The target is a co-chaperone DjlA N-terminal domain-containing protein from Verrucomicrobiota: MGEFKSPETREAEAMIAKAVSIMKADGRIEESELGILRGITSRLGIDEATAERILEDPEDVESSLPGDPFKRALFIVFMASAVWADGHADESEQHLLSEIGKSLDYTSEQIRTATDAVASAMEGGEGEFDPALIAVKVASAFS

The starting binder is a 112-residue nanobody: EVQLVESGGGLVQAGGSLRLSCVASGIDLSDRVLAWYRQPPGNERDWVATIFSEVTFEADSVKGRFTVSRDNAKNTLYLQMNSLEPEDTATYYCWDYYTDIWGQGTLVTVSS

The site centres on two mostly helical stretches of the target, Gly67 to Leu74 and Asp130 to Ser143, where hydrophobic residues such as Phe70 and Val136 lie among charged ones. The nanobody meets it with its three CDR loops and part of its framework. Numbering runs sequentially along each chain, not by an antibody scheme.

All structures and binding effects here are computed, so experiments might show something different. Each step alters the template, meaning the best design so far.

## Step 1: Across the loops

Do Val33→Pro, Phe52→Lys, Tyr97→Trp and Tyr98→Met give the target a stronger partner? No, a far weaker one is predicted, and the starting design remains the template.

In that design, binder Val33 and Tyr97 rest against target Phe70, binder Phe52 covers target Leu133 and Val136, and binder Tyr98 hydrogen-bonds to target Asp130. The variant cannot be placed reliably, perhaps because so many contacts are disturbed at once.

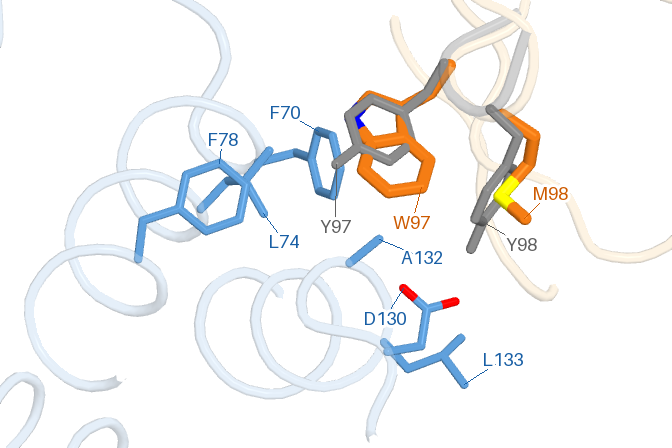
Tyr97→Trp and Tyr98→Met overlaid on the template's pose near target Phe70, Leu74 and Asp130, with old side chains gray, new ones orange and target residues blue. The close-ups each come from a single predicted structure, whose polar contacts are dashed; only those that persist from model to model count as bonds in the text.

## Step 2: More positive charge

Are Phe52→Arg and Asp100→Asn bad news for binding? No, the prediction is good news, and this becomes the template.

In CDR2, Arg52 keeps the contact with target Val136 but gives up Leu133. In CDR3, Asn100 grazes target Glu8, while binder Tyr98 loses its hydrogen bond. These contacts don't explain the gain, though a more positive binder may suit the nearby acidic residues.

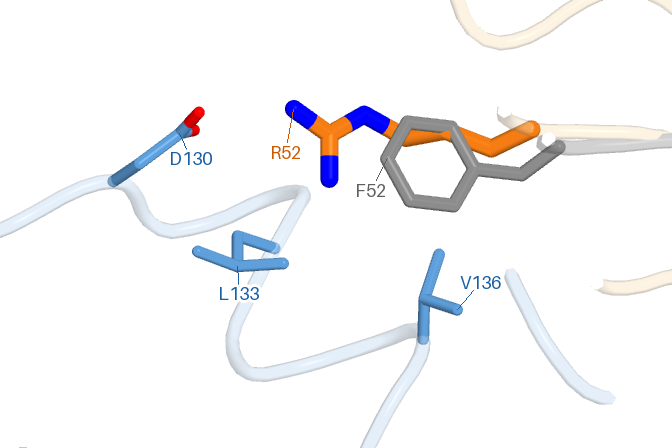
Phe52→Arg beside target Asp130, Leu133 and Val136.

## Step 3: CDR2 and CDR3

Is binding preserved with Arg52→Ala, Glu54→Asp, Tyr98→Ile and Thr99→Asn? No, predicted binding is reduced, so the template stands.

Binder Ala52 hardly reaches target Val136, which arginine lay against, and binder Phe57 loses target Ser140. Ile98 only brushes the target, and positions 54 and 99 make no lasting contact before or after. Thinner CDR2 packing is a plausible cause.

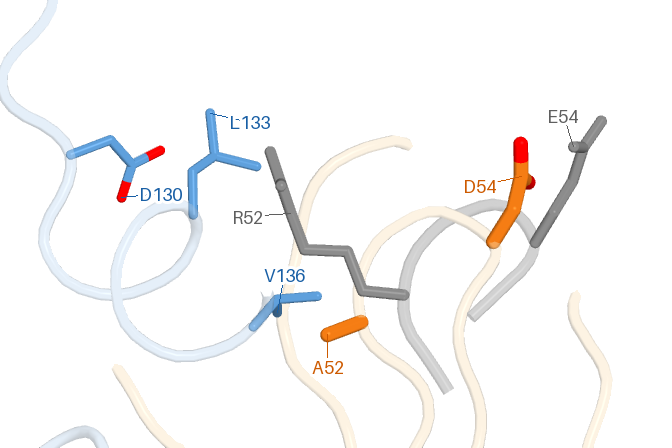
Arg52→Ala and Glu54→Asp with target Asp130, Leu133 and Val136.

## Step 4: Moving the aromatics

Do Arg32→His, Val55→Tyr, Trp95→Gly and Tyr98→Lys make a stronger partner? Yes, a stronger one is predicted, and all four carry forward.

In CDR2, Val55 touched only target Val136, whereas the larger tyrosine also reaches Lys137 and Ser140. Binder Gly95 gives up tryptophan's contacts with target Glu8 and Lys71, but the pose shifts and binder Tyr97 gains a hydrogen bond to target Asp68. His32 and Lys98 have no lasting hold on the target. Broader CDR2 coverage may outweigh the losses.

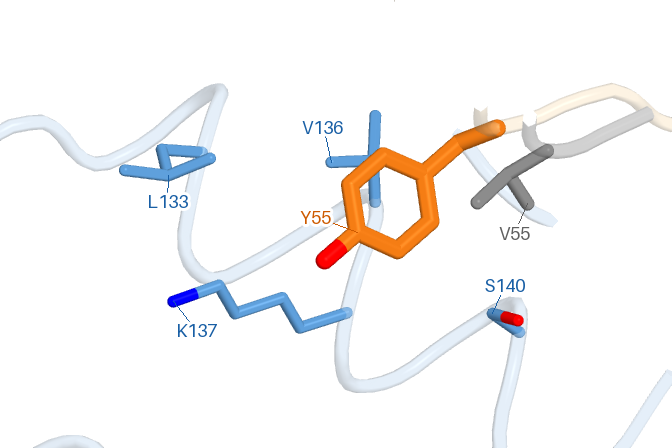
Val55→Tyr with target Val136, Lys137 and Ser140.

## Step 5: Exchanging polar groups

Are Thr50→Ser, Arg52→Tyr, Tyr55→Asn and Asn100→Arg bad news? Yes, very bad for predicted binding, and they are dropped.

In the current template, Arg52 forms a salt bridge with target Asp130, and binder Thr50 hydrogen-bonds to target Asp68. Tyrosine cannot supply that charge, and asparagine at 55 offers less packing surface, which may be why no dependable pose emerges.

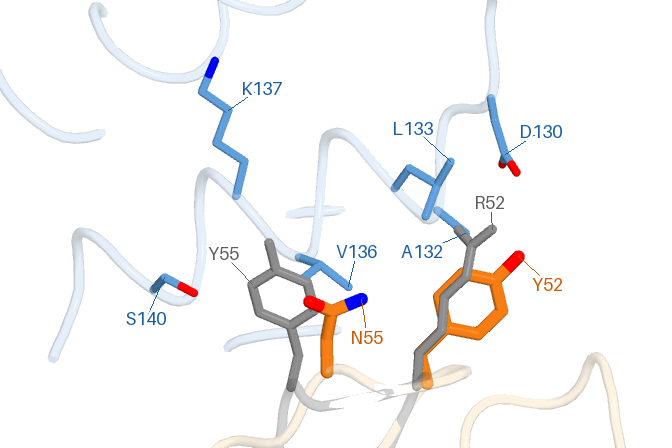
Arg52→Tyr and Tyr55→Asn near target Asp130, Val136 and Lys137.

## Step 6: A proline in CDR2

Does binding survive Val33→Thr, Thr50→Pro, Arg52→Lys and Asn100→His? No, it is predicted to fall sharply, leaving the template unchanged.

Lysine keeps the charge at 52, yet the binder's placement becomes uncertain. Proline has no hydroxyl for target Asp68, and threonine brings a polar group beside target Phe70. Either could contribute.

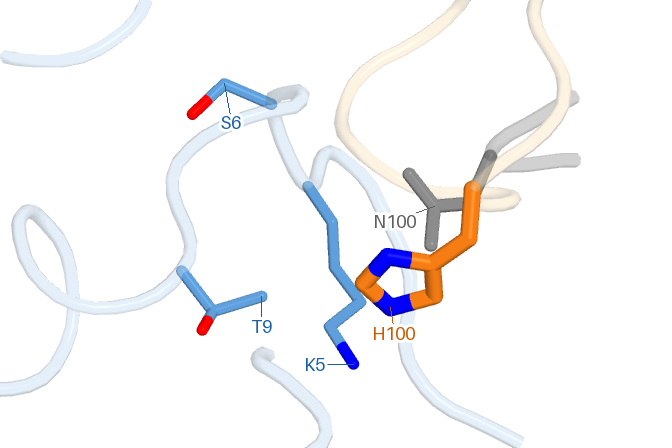
Asn100→His overlaid on the template's pose near target Lys5, Ser6 and Thr9.

## Step 7: Relocating an arginine

Does the target gain a stronger partner from Val33→Ile, Arg52→Ile, Tyr97→Arg and Asn100→Ser? No, the modelled partner is much weaker and is set aside.

No clear pose is found. Binder Ile52 cannot form a salt bridge with target Asp130, and Arg97 would put a positive charge where tyrosine lay against target Phe70 and Lys71, probably a poor match.

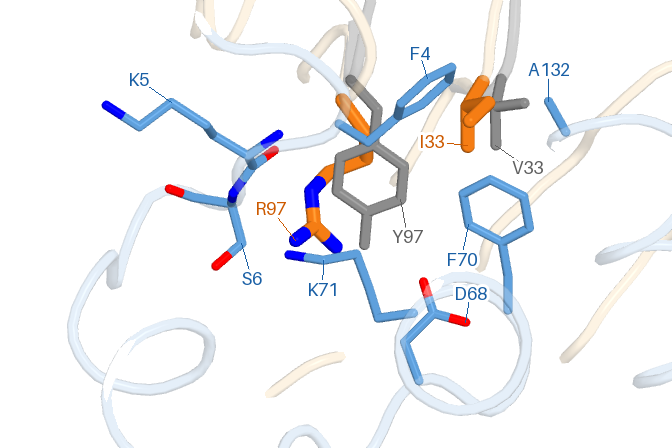
Tyr97→Arg and Val33→Ile overlaid on the template's pose near target Asp68, Phe70 and Lys71.

## Step 8: Rings and branches

Are Tyr55→Ile, Phe57→Leu, Glu58→Ser and Gly95→Trp bad news? No, they are good news for predicted binding and form the new template.

Binder Ile55 keeps target Val136 and Lys137, while Leu57 trades target Pro69 and Val136 for Phe70, retaining Ala139 and Ser140. Binder Ser58 makes no lasting contact. The restored Trp95 lies against target Lys71.

The pose shifts too: binder Tyr37 regains a hydrogen bond to target Lys71, and binder Tyr97 leaves target Asp68 for Leu74 and Ala132. A better hydrophobic fit seems likely, though no single substitution can take the credit.

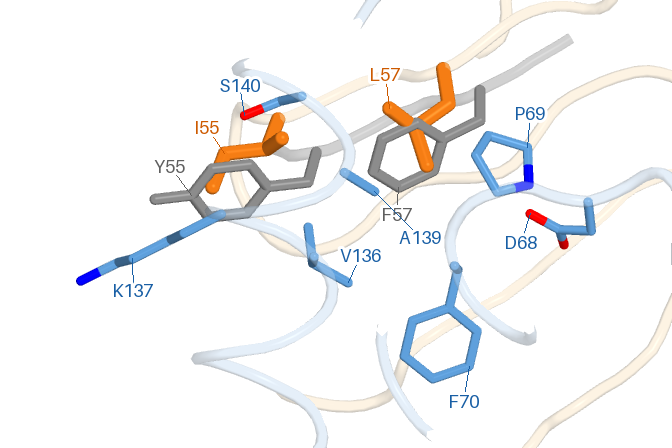
Phe57→Leu and Tyr55→Ile with target Phe70, Val136, Lys137 and Ser140.

## Step 9: Histidine and glutamate

Is binding preserved with Thr50→His and Ile55→Glu? No, computed binding drops steeply, and neither is kept.

The variant lacks a trustworthy pose. Histidine may be too bulky to reproduce threonine's hydrogen bond to target Asp68. Glutamate might pair with target Lys137, but it replaces a hydrophobic partner for target Val136.

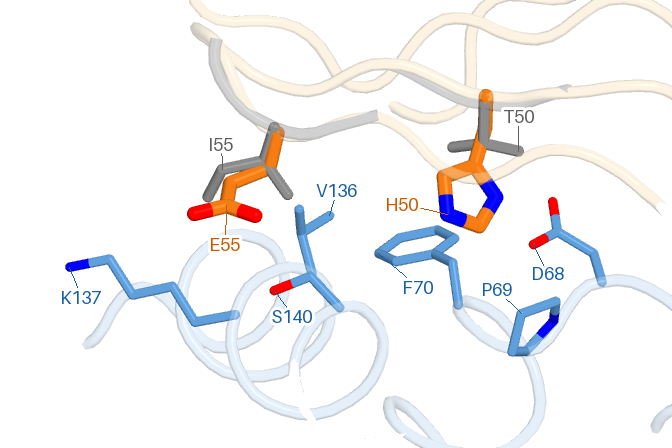
Ile55→Glu and Thr50→His overlaid on the template's pose near target Asp68, Val136 and Lys137.

## Step 10: One smaller, one larger

Do Val33→Gly and Ile55→Tyr yield a stronger partner? No, a far weaker one is expected, so the template holds.

In CDR1, Val33 touches both target Phe70 and Val136, and glycine has no side chain to fill that space. Since Tyr55 was accommodated in step 4, glycine is the likelier reason the binder finds no settled position, although tyrosine now has different neighbours.

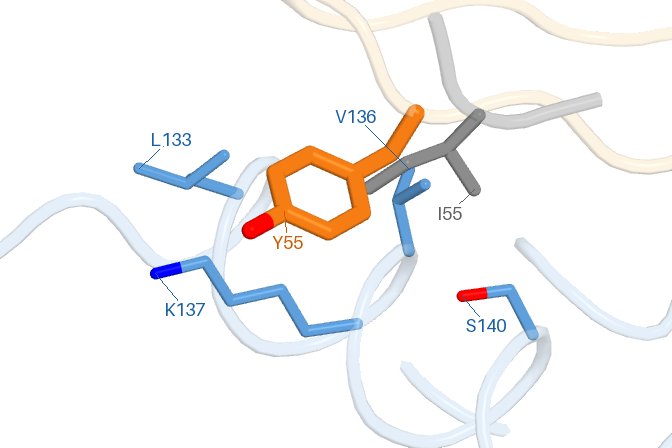
Ile55→Tyr beside target Leu133, Val136, Lys137 and Ser140.

## Step 11: Trimming large side chains

Are Thr50→Asn, Arg52→Gly, Tyr97→Leu and Asn100→Thr bad news? Yes, predicted binding suffers heavily, and the set is discarded.

Glycine removes the salt bridge to target Asp130, and leucine may not span target Phe70, Leu74 and Ala132 as tyrosine does. Without a reliable pose, these explanations remain inferences.

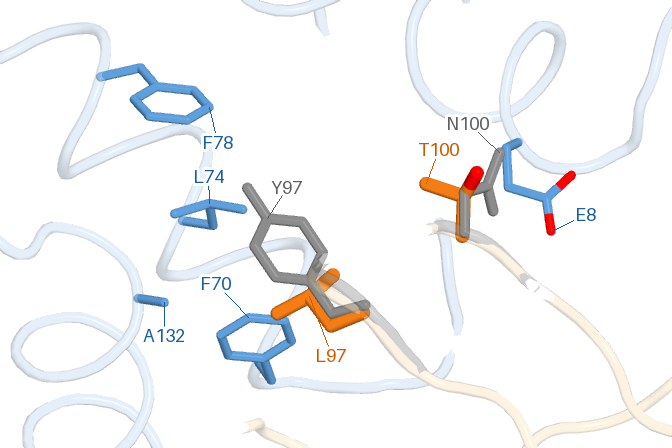
Tyr97→Leu and Asn100→Thr overlaid on the template's pose near target Glu8, Phe70 and Leu74.

## Step 12: Swapping polarity

Does binding hold up with Arg52→Leu and Ile55→Gln? No, it is greatly reduced in the prediction, and the template stays.

Binder Leu52 still lies against target Leu133 and Val136, but the salt bridge to Asp130 is gone. Binder Gln55 keeps target Val136 and loses Lys137. Elsewhere, binder Tyr37 replaces Thr50 in hydrogen-bonding to target Asp68, and binder Leu57 leaves target Phe70. This suggests that arginine's charge matters here, though the second substitution clouds the comparison.

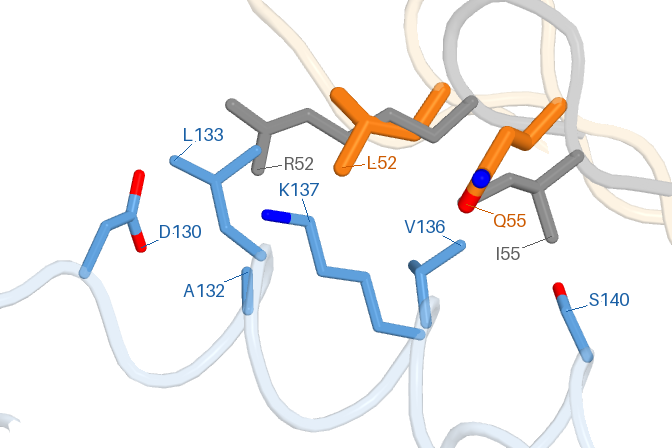
Arg52→Leu and Ile55→Gln with target Asp130, Leu133, Val136 and Lys137.

## Step 13: Uncharged replacements

Could Ala35→Val, Thr50→Ser, Leu57→Met and Tyr97→Thr make a stronger partner? No, the computed result is far weaker, and none carries forward.

The new contacts cannot be read with confidence. Serine retains a hydroxyl, but binder Thr97 is probably too short to cover target Phe70 and Leu74. Valine at 35 might also crowd target Asp68, which alanine just grazes.

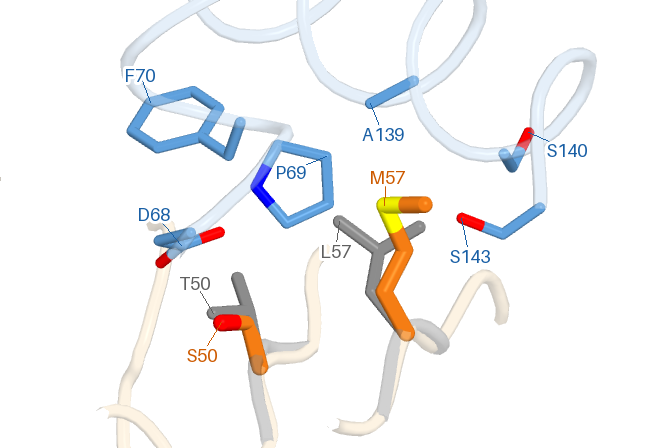
Leu57→Met and Thr50→Ser overlaid on the template's pose near target Asp68, Phe70 and Ala139.

## Step 14: Hydrophobic shapes

Do Val33→Met, Arg52→Leu, Ile55→Pro and Leu57→Tyr spell trouble? Yes, a large loss of binding is predicted, so they are left behind.

All four template residues touch target Phe70 or Val136, and their replacements give no convincing pose. Larger side chains at 33 and 57 may not fit, proline may distort CDR2, and leucine again removes the charge at 52.

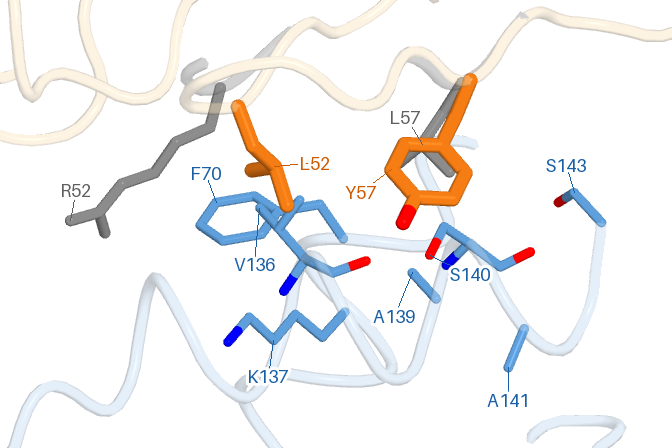
Leu57→Tyr and Arg52→Leu overlaid on the template's pose near target Phe70, Val136 and Ser140.

## Step 15: An acid in CDR1

Is binding preserved with Val33→Ala, Ala35→Glu, Thr50→Tyr and Ile55→Leu? No, modelled binding is much reduced, and the template remains.

Binder Glu35 would bring a like charge toward target Asp68, just as bulky tyrosine replaces that aspartate's hydrogen-bond partner at 50. Repulsion and crowding could explain why the binder cannot be placed with certainty.

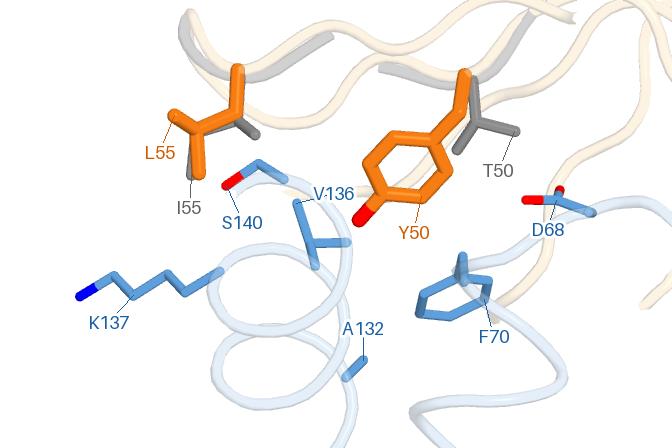
Thr50→Tyr and Ile55→Leu overlaid on the template's pose near target Asp68, Phe70 and Val136.

## Step 16: Four contact positions

Do Thr50→His, Arg52→Pro, Leu57→Tyr and Tyr97→Arg offer the target a stronger partner? No, a much weaker one is predicted and is not adopted.

The template uses these positions to engage target Asp68, Asp130 and Phe70. The variant's pose is unresolved, plausibly because proline removes the salt bridge while arginine brings charge to a hydrophobic patch.

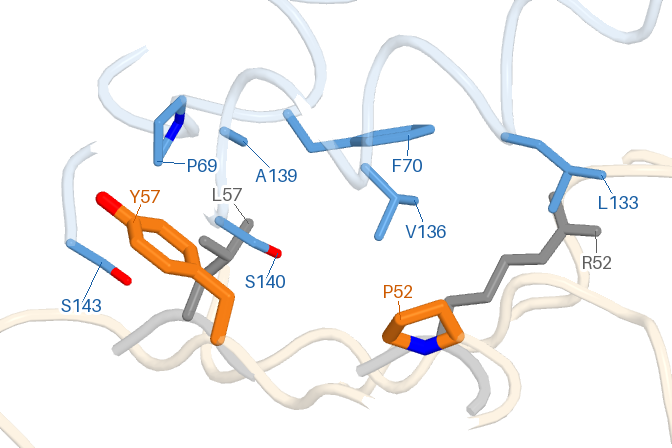
Leu57→Tyr and Arg52→Pro with target Phe70, Leu133, Val136 and Ser140.

## Step 17: Relocating a tyrosine

Are Val33→Ala, Thr50→Tyr, Tyr97→Lys and Asn100→Gln bad news? Yes, predicted binding is far poorer, and the template is retained.

No credible pose appears. Alanine and lysine probably strip packing from target Phe70, while tyrosine at 50 may overshoot target Asp68. Binder Asn100 only brushed target Glu8, so it had less to lose.

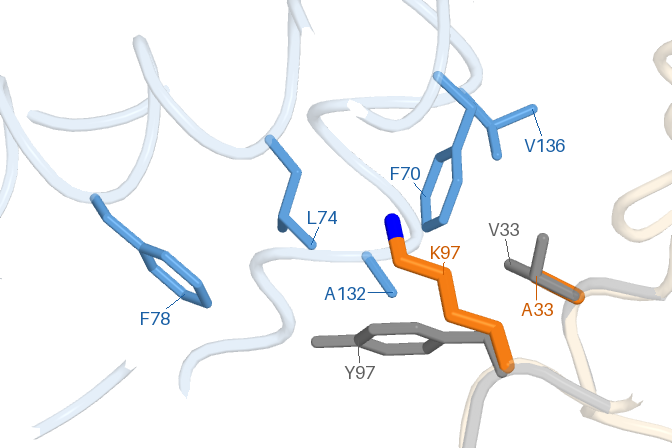
Tyr97→Lys and Val33→Ala overlaid on the template's pose near target Phe70, Leu74 and Val136.

## What this target wants

The best design comes from step 8 and is predicted to bind far better than the start: EVQLVESGGGLVQAGGSLRLSCVASGIDLSDHVLAWYRQPPGNERDWVATIRSEITLSADSVKGRFTVSRDNAKNTLYLQMNSLEPEDTATYYCWDYKTNIWGQGTLVTVSS

It carries Arg32→His, Phe52→Arg, Val55→Ile, Phe57→Leu, Glu58→Ser, Tyr98→Lys and Asp100→Asn, and its interface is modelled with confidence.

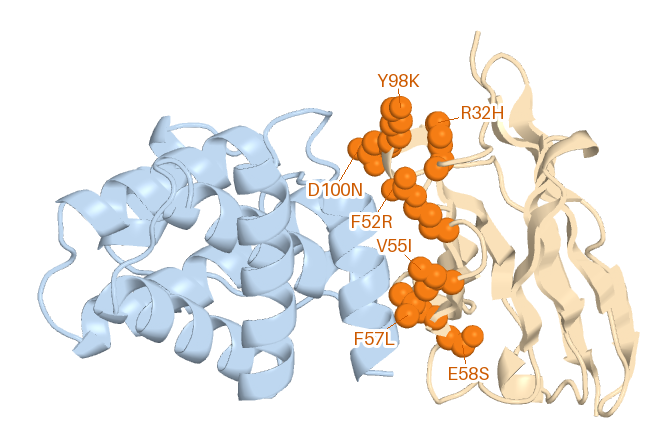
The final complex, with the target pale blue, the binder pale orange and side chains that differ from the start as orange spheres.

The predictions favor a hydrophobic centre: compact, branched side chains at binder positions 33, 55 and 57 around target Phe70 and Val136, with the ring of binder Tyr97 against target Phe70, Leu74 and Ala132. Tyrosine is also accommodated at 55 in one setting.

Around that centre, they favor matched polar partners. Binder Arg52 both packs and pairs with target Asp130, binder Thr50 and Trp47 hydrogen-bond to target Asp68, binder Tyr37 and Trp95 hold target Lys71, and binder Trp102 meets target Glu8.

Every variant that replaces binder Val33, Thr50, Arg52 or Tyr97 loses predicted binding, though always alongside other substitutions. With that caveat, the predictions favor keeping those four, and avoiding prolines at contact positions, charges against the hydrophobic centre, and bulky or acidic side chains beside target Asp68.